Mutating a minibinder against a Mycolicibacterium helix-turn-helix protein

The target, a helix-turn-helix protein from Mycolicibacterium: MVRVPLSPEQIRAGQRLGALIRTARAGRAPDEIARAAGISPETLRKIEVGRMPSPSFGTVVGLCEALGLPLQQAVEVWRGDGDEQIAI

The starting binder: PSKEEVKELVKELLEELDESGGKYEDEVIEALKEIFEEFVKSAEEVASFLTELGYKHKYAVDEDDDGRPIAVLLIKLPRVGWINVQYLLQ

This is the structural model for those sequences.
């Protein structure tokens, strides 16, 4: 099966999500967070550095729960929505 | 350049990015990385600049794949939303 490459916007969204997870985890052991989220530490690292920019929803929920991070914040960061509309 | 001059340059870059609606996001982020890597090594100092400028942000110190220390920054701009800036610490 041939997959369509991710758009630059999708890659950037995944990189933002990974950065959010890194900042929320900072100071805590990666192995503990990965275990609590039900993923391997290797998978957590890939997500954090943006090498897995579109993790499954279940993985994102599990990470948010393990980190005490509101799921809505992950959504906001993924979408990259500003508070103000850009004029046309 | 003084800390005040660096902070002003950062402010101008972020405002230009936000006003353009993200049109040159990659170029502006690369310029910010170069400024931080050259003139501001401390992630805490960059976070202080962002606080003084009124930007919501998150940061951490982490390592790249080669074990080199990096700063990981998320900055929320009023119009374009969150941007991701990462740069090497020495």
């Amino acid at each position: 099966m041939v997959r369509v490459p991710l758009s630059p916007e999708q890659i950037r969204a995944g990189q933002r999500l990974g950065a959010l997870i890194r900042t929320a985890r900072a100071g805590r052991a990666p192995d503990e967070i990965a275990r609590a989220a039900g993923i391997s530490p290797e998978t957590l690292r890939k997500i954090e550095v943006g090498r897995m920019p579109s993790p499954s929803f279940g993985t994102v929920v599990g990470l948010c729960e393990a980190l005490g991070l509101p799921l809505q914040q992950a959504v906001e960061v993924w979408r990259g929505d500003g508070d103000e509309q850009i004029a046309i | 350049p003084s800390k005040e001059e660096v902070k002003e340059l950062v402010k101008e870059l972020l405002e230009e990015l936000d006003e353009s609606g993200g049109k040159y996001e990659d170029e502006v982020i690369e310029a910010l990385k170069e400024i931080f890597e050259e003139f501001v090594k401390s992630a805490e100092e960059v976070a202080s600049f962002l606080t003084e400028l009124g930007y919501k942000h998150k940061y951490a110190v982490d390592e790249d794949d080669d074990g080199r220390p990096i700063a990981v920054l998320l900055i929320k701009l009023p119009r374009v939303g969150w941007i991701n800036v990462q740069y090497l610490l020495q």

All structures and binding effects here are computed predictions, not measurements.

Problem: What do K58L, A60W and I83L do to the starting binder?

Solution: They are predicted to be very harmful, leaving no reliable binding pose. Binder Lys58 originally rests against target Leu20 and Thr23, and binder Ala60 against Thr23. Tryptophan may be too bulky there, though the three mutations cannot be judged separately. The starting design remains the running best.

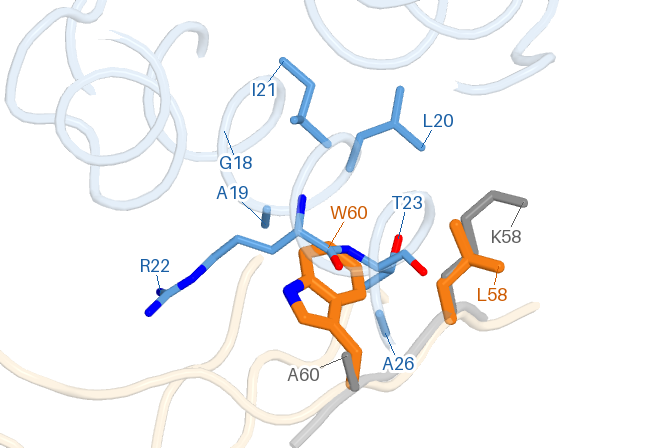
K58L and A60W overlaid on the earlier pose near target Leu20 and Thr23, with old side chains gray, new ones orange and target residues blue. Dashes in these pictures mark polar contacts in a single prediction; some don't hold up in repeat predictions, and the text doesn't count them.

Problem: How does a candidate with D62T and D65R fare?

Solution: The pair is predicted to be strongly deleterious, and no convincing complex forms. Binder Asp62 had salt bridges to target Arg22 and Arg25, and binder Asp65 to target Arg45 and Arg51. Removing both acids and adding a positive charge probably spoils the match to this basic patch.

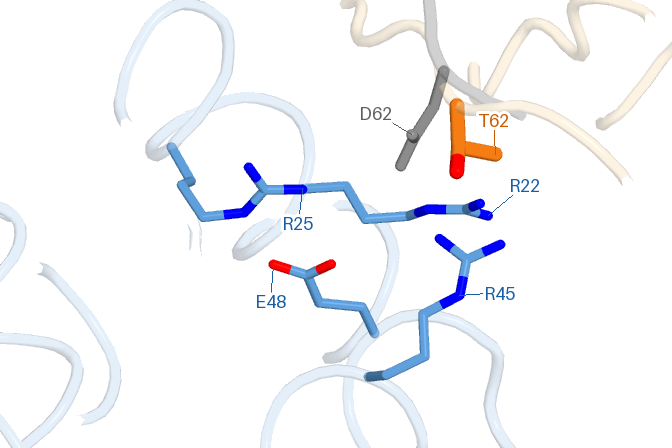
D62T overlaid on the earlier pose near target Arg22, Arg25, Arg45 and Glu48.

Problem: What about Y59N, L74I and R79L?

Solution: This candidate is predicted to be harmful. Binder Leu74 touches target Arg16, Ala19 and Leu20, whereas isoleucine keeps only the latter two, and binder Gln86 loses its hydrogen bond to target Arg22. Positions 59 and 79 only graze the target either way. Later running bests also lack those two contacts, so the explanation is uncertain.

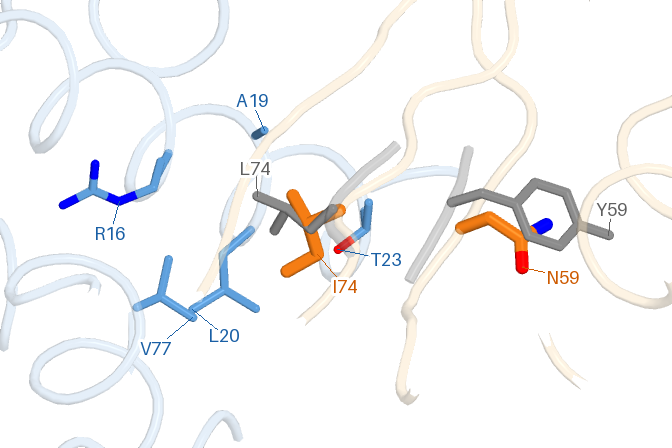
L74I and Y59N near target Arg16, Ala19, Leu20 and Thr23.

Problem: How do G21R, K56R and N84V compare with the running best?

Solution: Together they are predicted to be beneficial. The binder's new Arg21 and Arg56 form salt bridges with target Glu84 and Glu76, where the old residues made little contact. Binder Val84 keeps asparagine's contact with target Arg16 and adds Ala19, a natural partner for a small hydrophobic side chain. These gains seem to outweigh two contacts lost elsewhere, and all three mutations enter the running best.

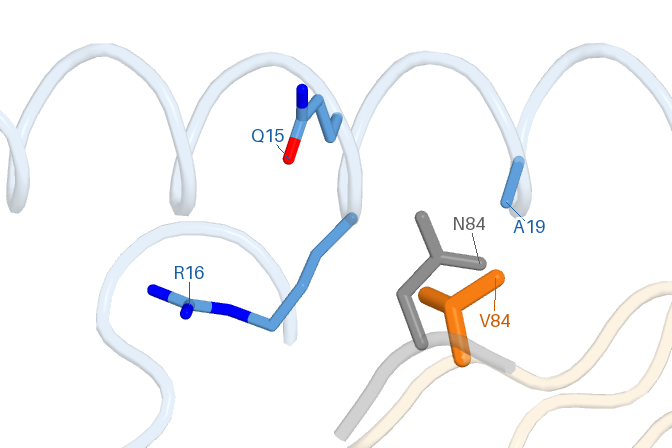
N84V beside target Gln15, Arg16 and Ala19.

Problem: What happens with D26E and the reversion V84N?

Solution: The combination is predicted to be deleterious. Binder Glu26 gains a salt bridge to target Arg12, but Asn84 only brushes the target's Arg16 and Ala19, where valine sat snugly. Binder Arg21 also loses its bridge to target Glu84. This hints that valine matters, without isolating it.

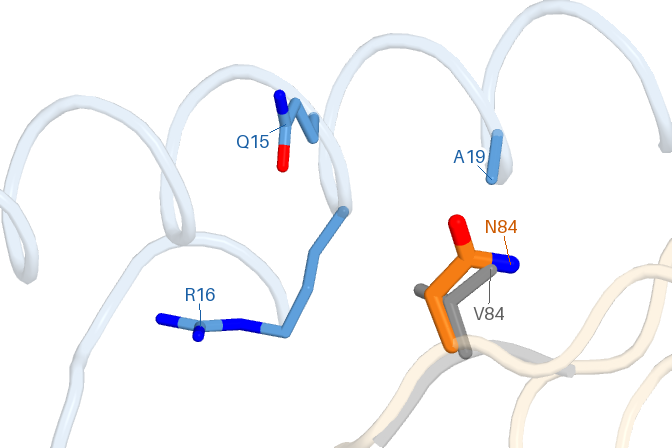
V84N beside target Gln15, Arg16 and Ala19.

Problem: What is the effect of K41D and F49M?

Solution: They are predicted to be helpful, and both join the running best. Neither position holds a lasting contact with the target, before or after. Elsewhere, binder Lys58 meets target Gln73, binder Lys76 meets target Asp81, and binder Arg79 makes a backbone hydrogen bond with target Asp83. The effect is presumably indirect.

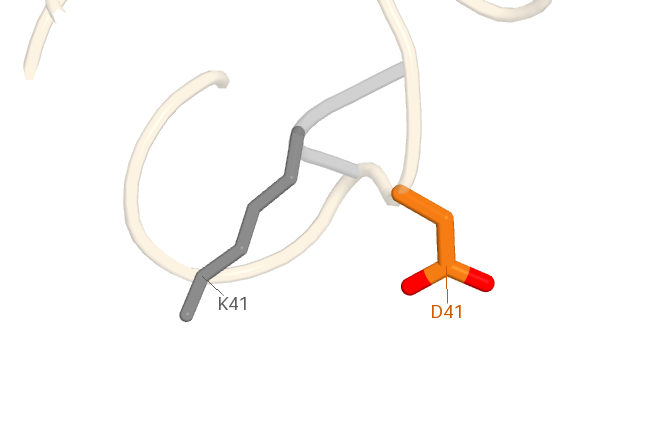
K41D, with no target residue near enough to draw.

Problem: Where do R79K and V84Y leave the binder?

Solution: These mutations are predicted to be very harmful. Lysine keeps position 79's backbone bond to target Asp83, while tyrosine extends valine's contacts to target Gln15 and Arg22. However, binder Asp62 trades its bridge to target Arg25 for one to Arg45, and binder Glu63 switches its backbone bond from target Arg22 to Arg45. The large ring may be disturbing the arrangement around Arg22.

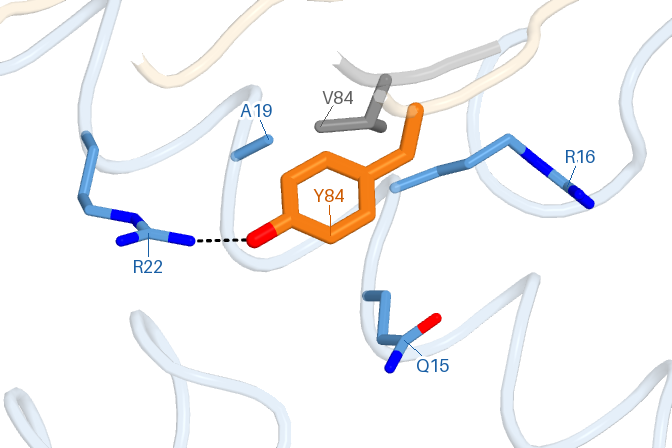
V84Y among target Gln15, Arg16, Ala19 and Arg22.

Problem: What follows from D64A and V72A?

Solution: The two alanines are predicted to be strongly deleterious. Binder Val72 lies against target Ala19, Arg22 and Thr23, but alanine scarcely reaches Ala19. Position 64 gives up only a faint contact with target Arg22, and binder Glu63 loses its backbone bond to that arginine. A gap left at position 72 is the likelier cause.

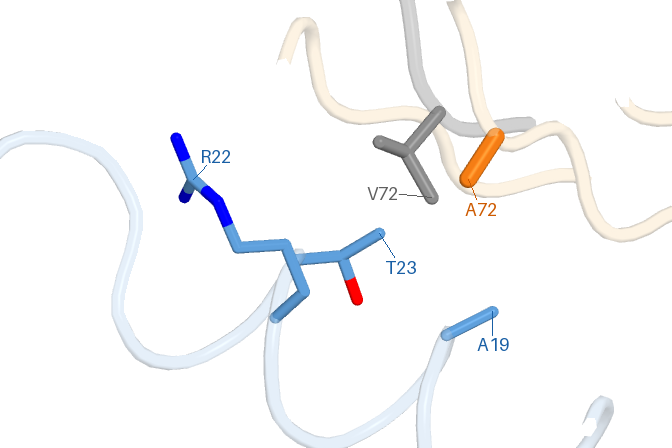
V72A facing target Ala19, Arg22 and Thr23.

Problem: How does the binder respond to R21E, E25D and K76N?

Solution: The set is predicted to be harmful. Binder Arg21, now paired with target Asp83, loses that salt bridge on becoming glutamate. Binder Asn76 gives up lysine's bridge to target Glu76 and instead bonds to the backbone of target Asp81 and Asp83. Position 25 stays out of contact. Having fewer positive charges probably suits this acidic stretch less well.

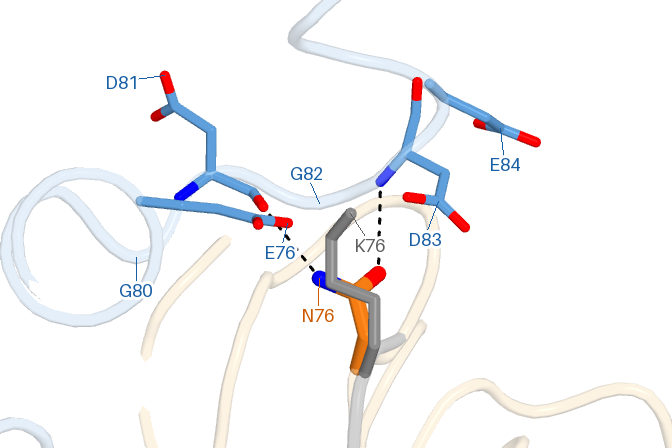
K76N near target Glu76, Asp81 and Asp83.

Problem: What do D64Q, P78R and W82K bring?

Solution: They are predicted to be very harmful, with no dependable pose. Binder Trp82 had covered target Glu76, Val77 and Gly80, and binder Pro78 had a backbone bond to target Asp83, while binder Asp64 hardly touched the target. Lysine and arginine look suited to an acidic region, but probably cannot replace tryptophan's broad surface and proline's rigidity.

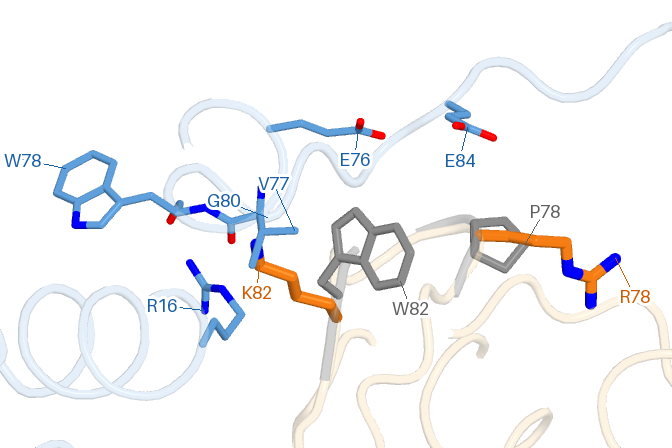
W82K and P78R overlaid on the earlier pose near target Glu76, Val77, Gly80 and Glu84.

Problem: How do E25M and P69K perform?

Solution: This candidate is predicted to be beneficial and becomes the running best. Neither the old nor the new residues touch the target consistently, so contacts do not explain the gain.

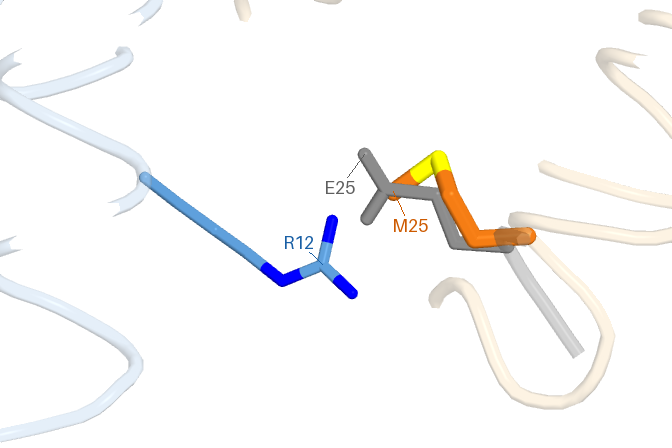
E25M with target Arg12.

Problem: What comes of M25R and D62N?

Solution: The pair is predicted to be strongly deleterious. Binder Arg25 brings a positive charge close to target Arg12 and Arg16, where methionine made no stable contact. Binder Asn62 hydrogen bonds to target Arg22 but loses aspartate's bridges to target Arg22 and Arg25. Both mutations plausibly worsen the charge match.

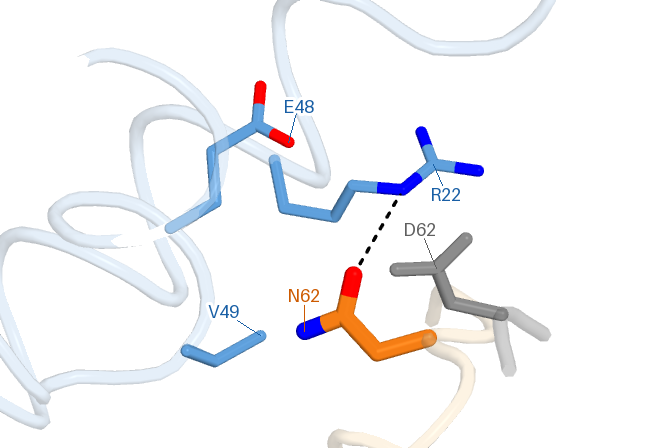
D62N near target Arg22, Glu48 and Val49, with the old binder overlaid on the new pose.

Problem: What if the binder carries V72Q, K76Q and R79H?

Solution: These are predicted to be very harmful, and the pose moves. Binder Gln72 keeps target Ala19 but leaves Arg22 and Thr23, bonding instead to the backbone of target Glu48. Binder positions 76 and 79 lose touch with the acidic loop, and the bridges to target Glu76 and Arg25 disappear. A longer, polar residue may fit valine's site poorly.

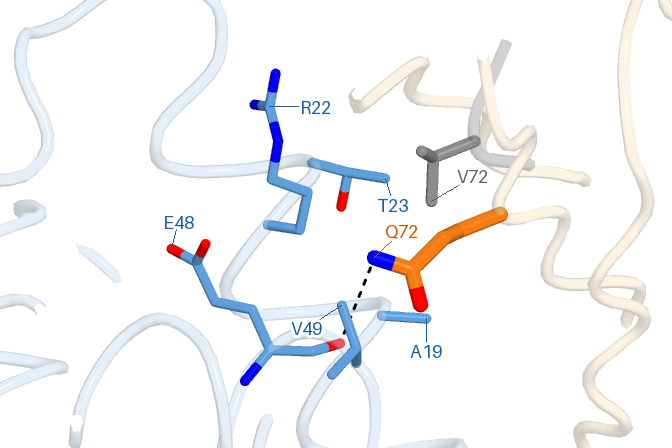
V72Q among target Ala19, Arg22, Thr23 and Glu48.

Problem: How do R56M, L74R and P78G fare?

Solution: The trio is predicted to be strongly deleterious, yielding no credible pose. Methionine cannot make binder Arg56's bridge to target Glu76, and arginine puts a charge where binder Leu74 met hydrophobic target Ala19 and Leu20. Glycine may also loosen the loop that bonded to target Asp83. Any of these could contribute.

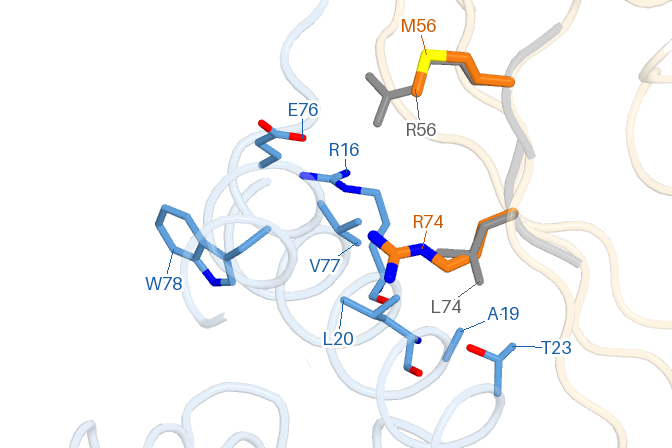
L74R and R56M overlaid on the earlier pose near target Ala19, Leu20 and Glu76.

Problem: What about D26Q, K76E and P78Y?

Solution: This candidate is predicted to be very harmful, and its placement on the target is unresolved. Binder Lys76 had rested on target Asp81, so glutamate there probably meets repulsion. Tyrosine may distort the loop where binder Pro78 bonded to target Asp83. Binder Asp26 had no persistent contact to lose.

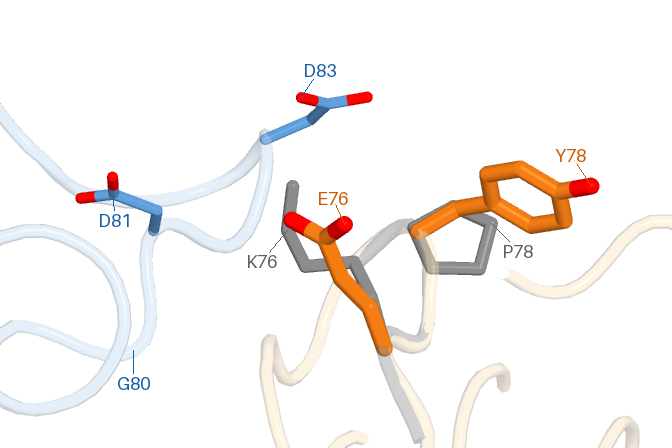
K76E and P78Y overlaid on the earlier pose near target Gly80, Asp81 and Asp83.

Problem: What is the result of R56P, D62N and L74M?

Solution: Together they are predicted to be strongly deleterious, with a shifted pose. Binder Met74 keeps leucine's contacts and adds target Val77. But binder Pro56 loses the bridge to target Glu76, and binder Asn62 again replaces the bridges to target Arg22 and Arg25 with a hydrogen bond to Arg22. Extra hydrophobic contact apparently cannot offset the missing charges.

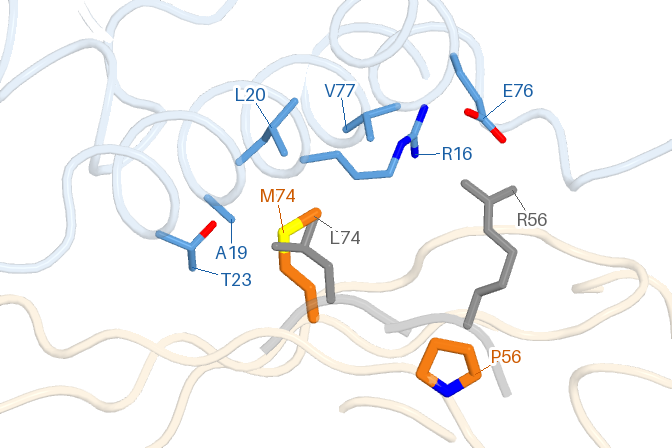
L74M and R56P near target Ala19, Leu20, Glu76 and Val77.

Problem: How do R79K and V84W compare with the running best?

Solution: They are predicted to be very harmful. Binder Trp84 touches target Gln15 and Ala19 but loses valine's contact with Arg16, while position 79 remains peripheral. Contacts with target Ala26, Gly80 and Asp81 also vanish. Position 84 seems to disfavor large rings, although both aromatic candidates also carry R79K.

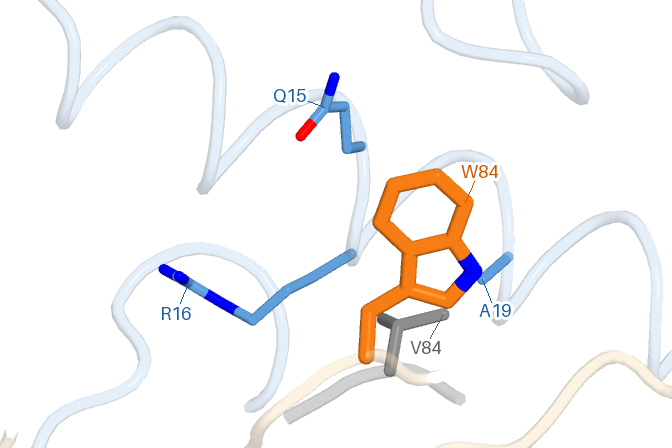
V84W beside target Gln15, Arg16 and Ala19.

The overall best design carries G21R, E25M, K41D, F49M, K56R, P69K and N84V. It has a confidently modelled interface and is predicted to be a large improvement on the start.

Its sequence: PSKEEVKELVKELLEELDESRGKYMDEVIEALKEIFEEFVDSAEEVASMLTELGYRHKYAVDEDDDGRKIAVLLIKLPRVGWIVVQYLLQ

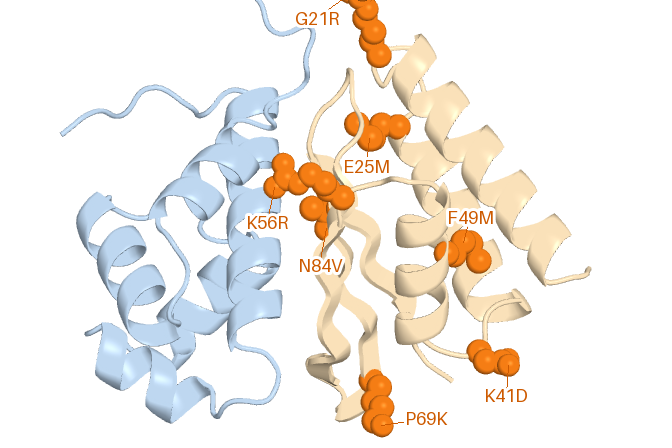
The final complex, with the target pale blue, the binder pale orange and the mutated side chains as orange spheres.

What does this target want from a binder? Because the mutations come in groups, each preference is an inference. Along the target helix bearing Arg16, Ala19, Leu20 and Thr23, the predictions favor modest hydrophobic side chains: the binder's Ala60, Val72, Leu74 and Val84, flanked by Lys58. They favor the binder acids Asp62 and Asp65 opposite target Arg22, Arg25 and Arg45. Toward the target's acidic end, they favor binder Arg56 and Lys76 facing target Glu76 and Asp81, with binder Trp82 covering target Val77 and binder Pro78 bonding to the backbone of target Asp83.

The predictions argue against large rings at binder positions 60 and 84, a smaller or polar residue at 72, a charge at 74, losing the acid at 62, and placing like charges opposite either charged patch.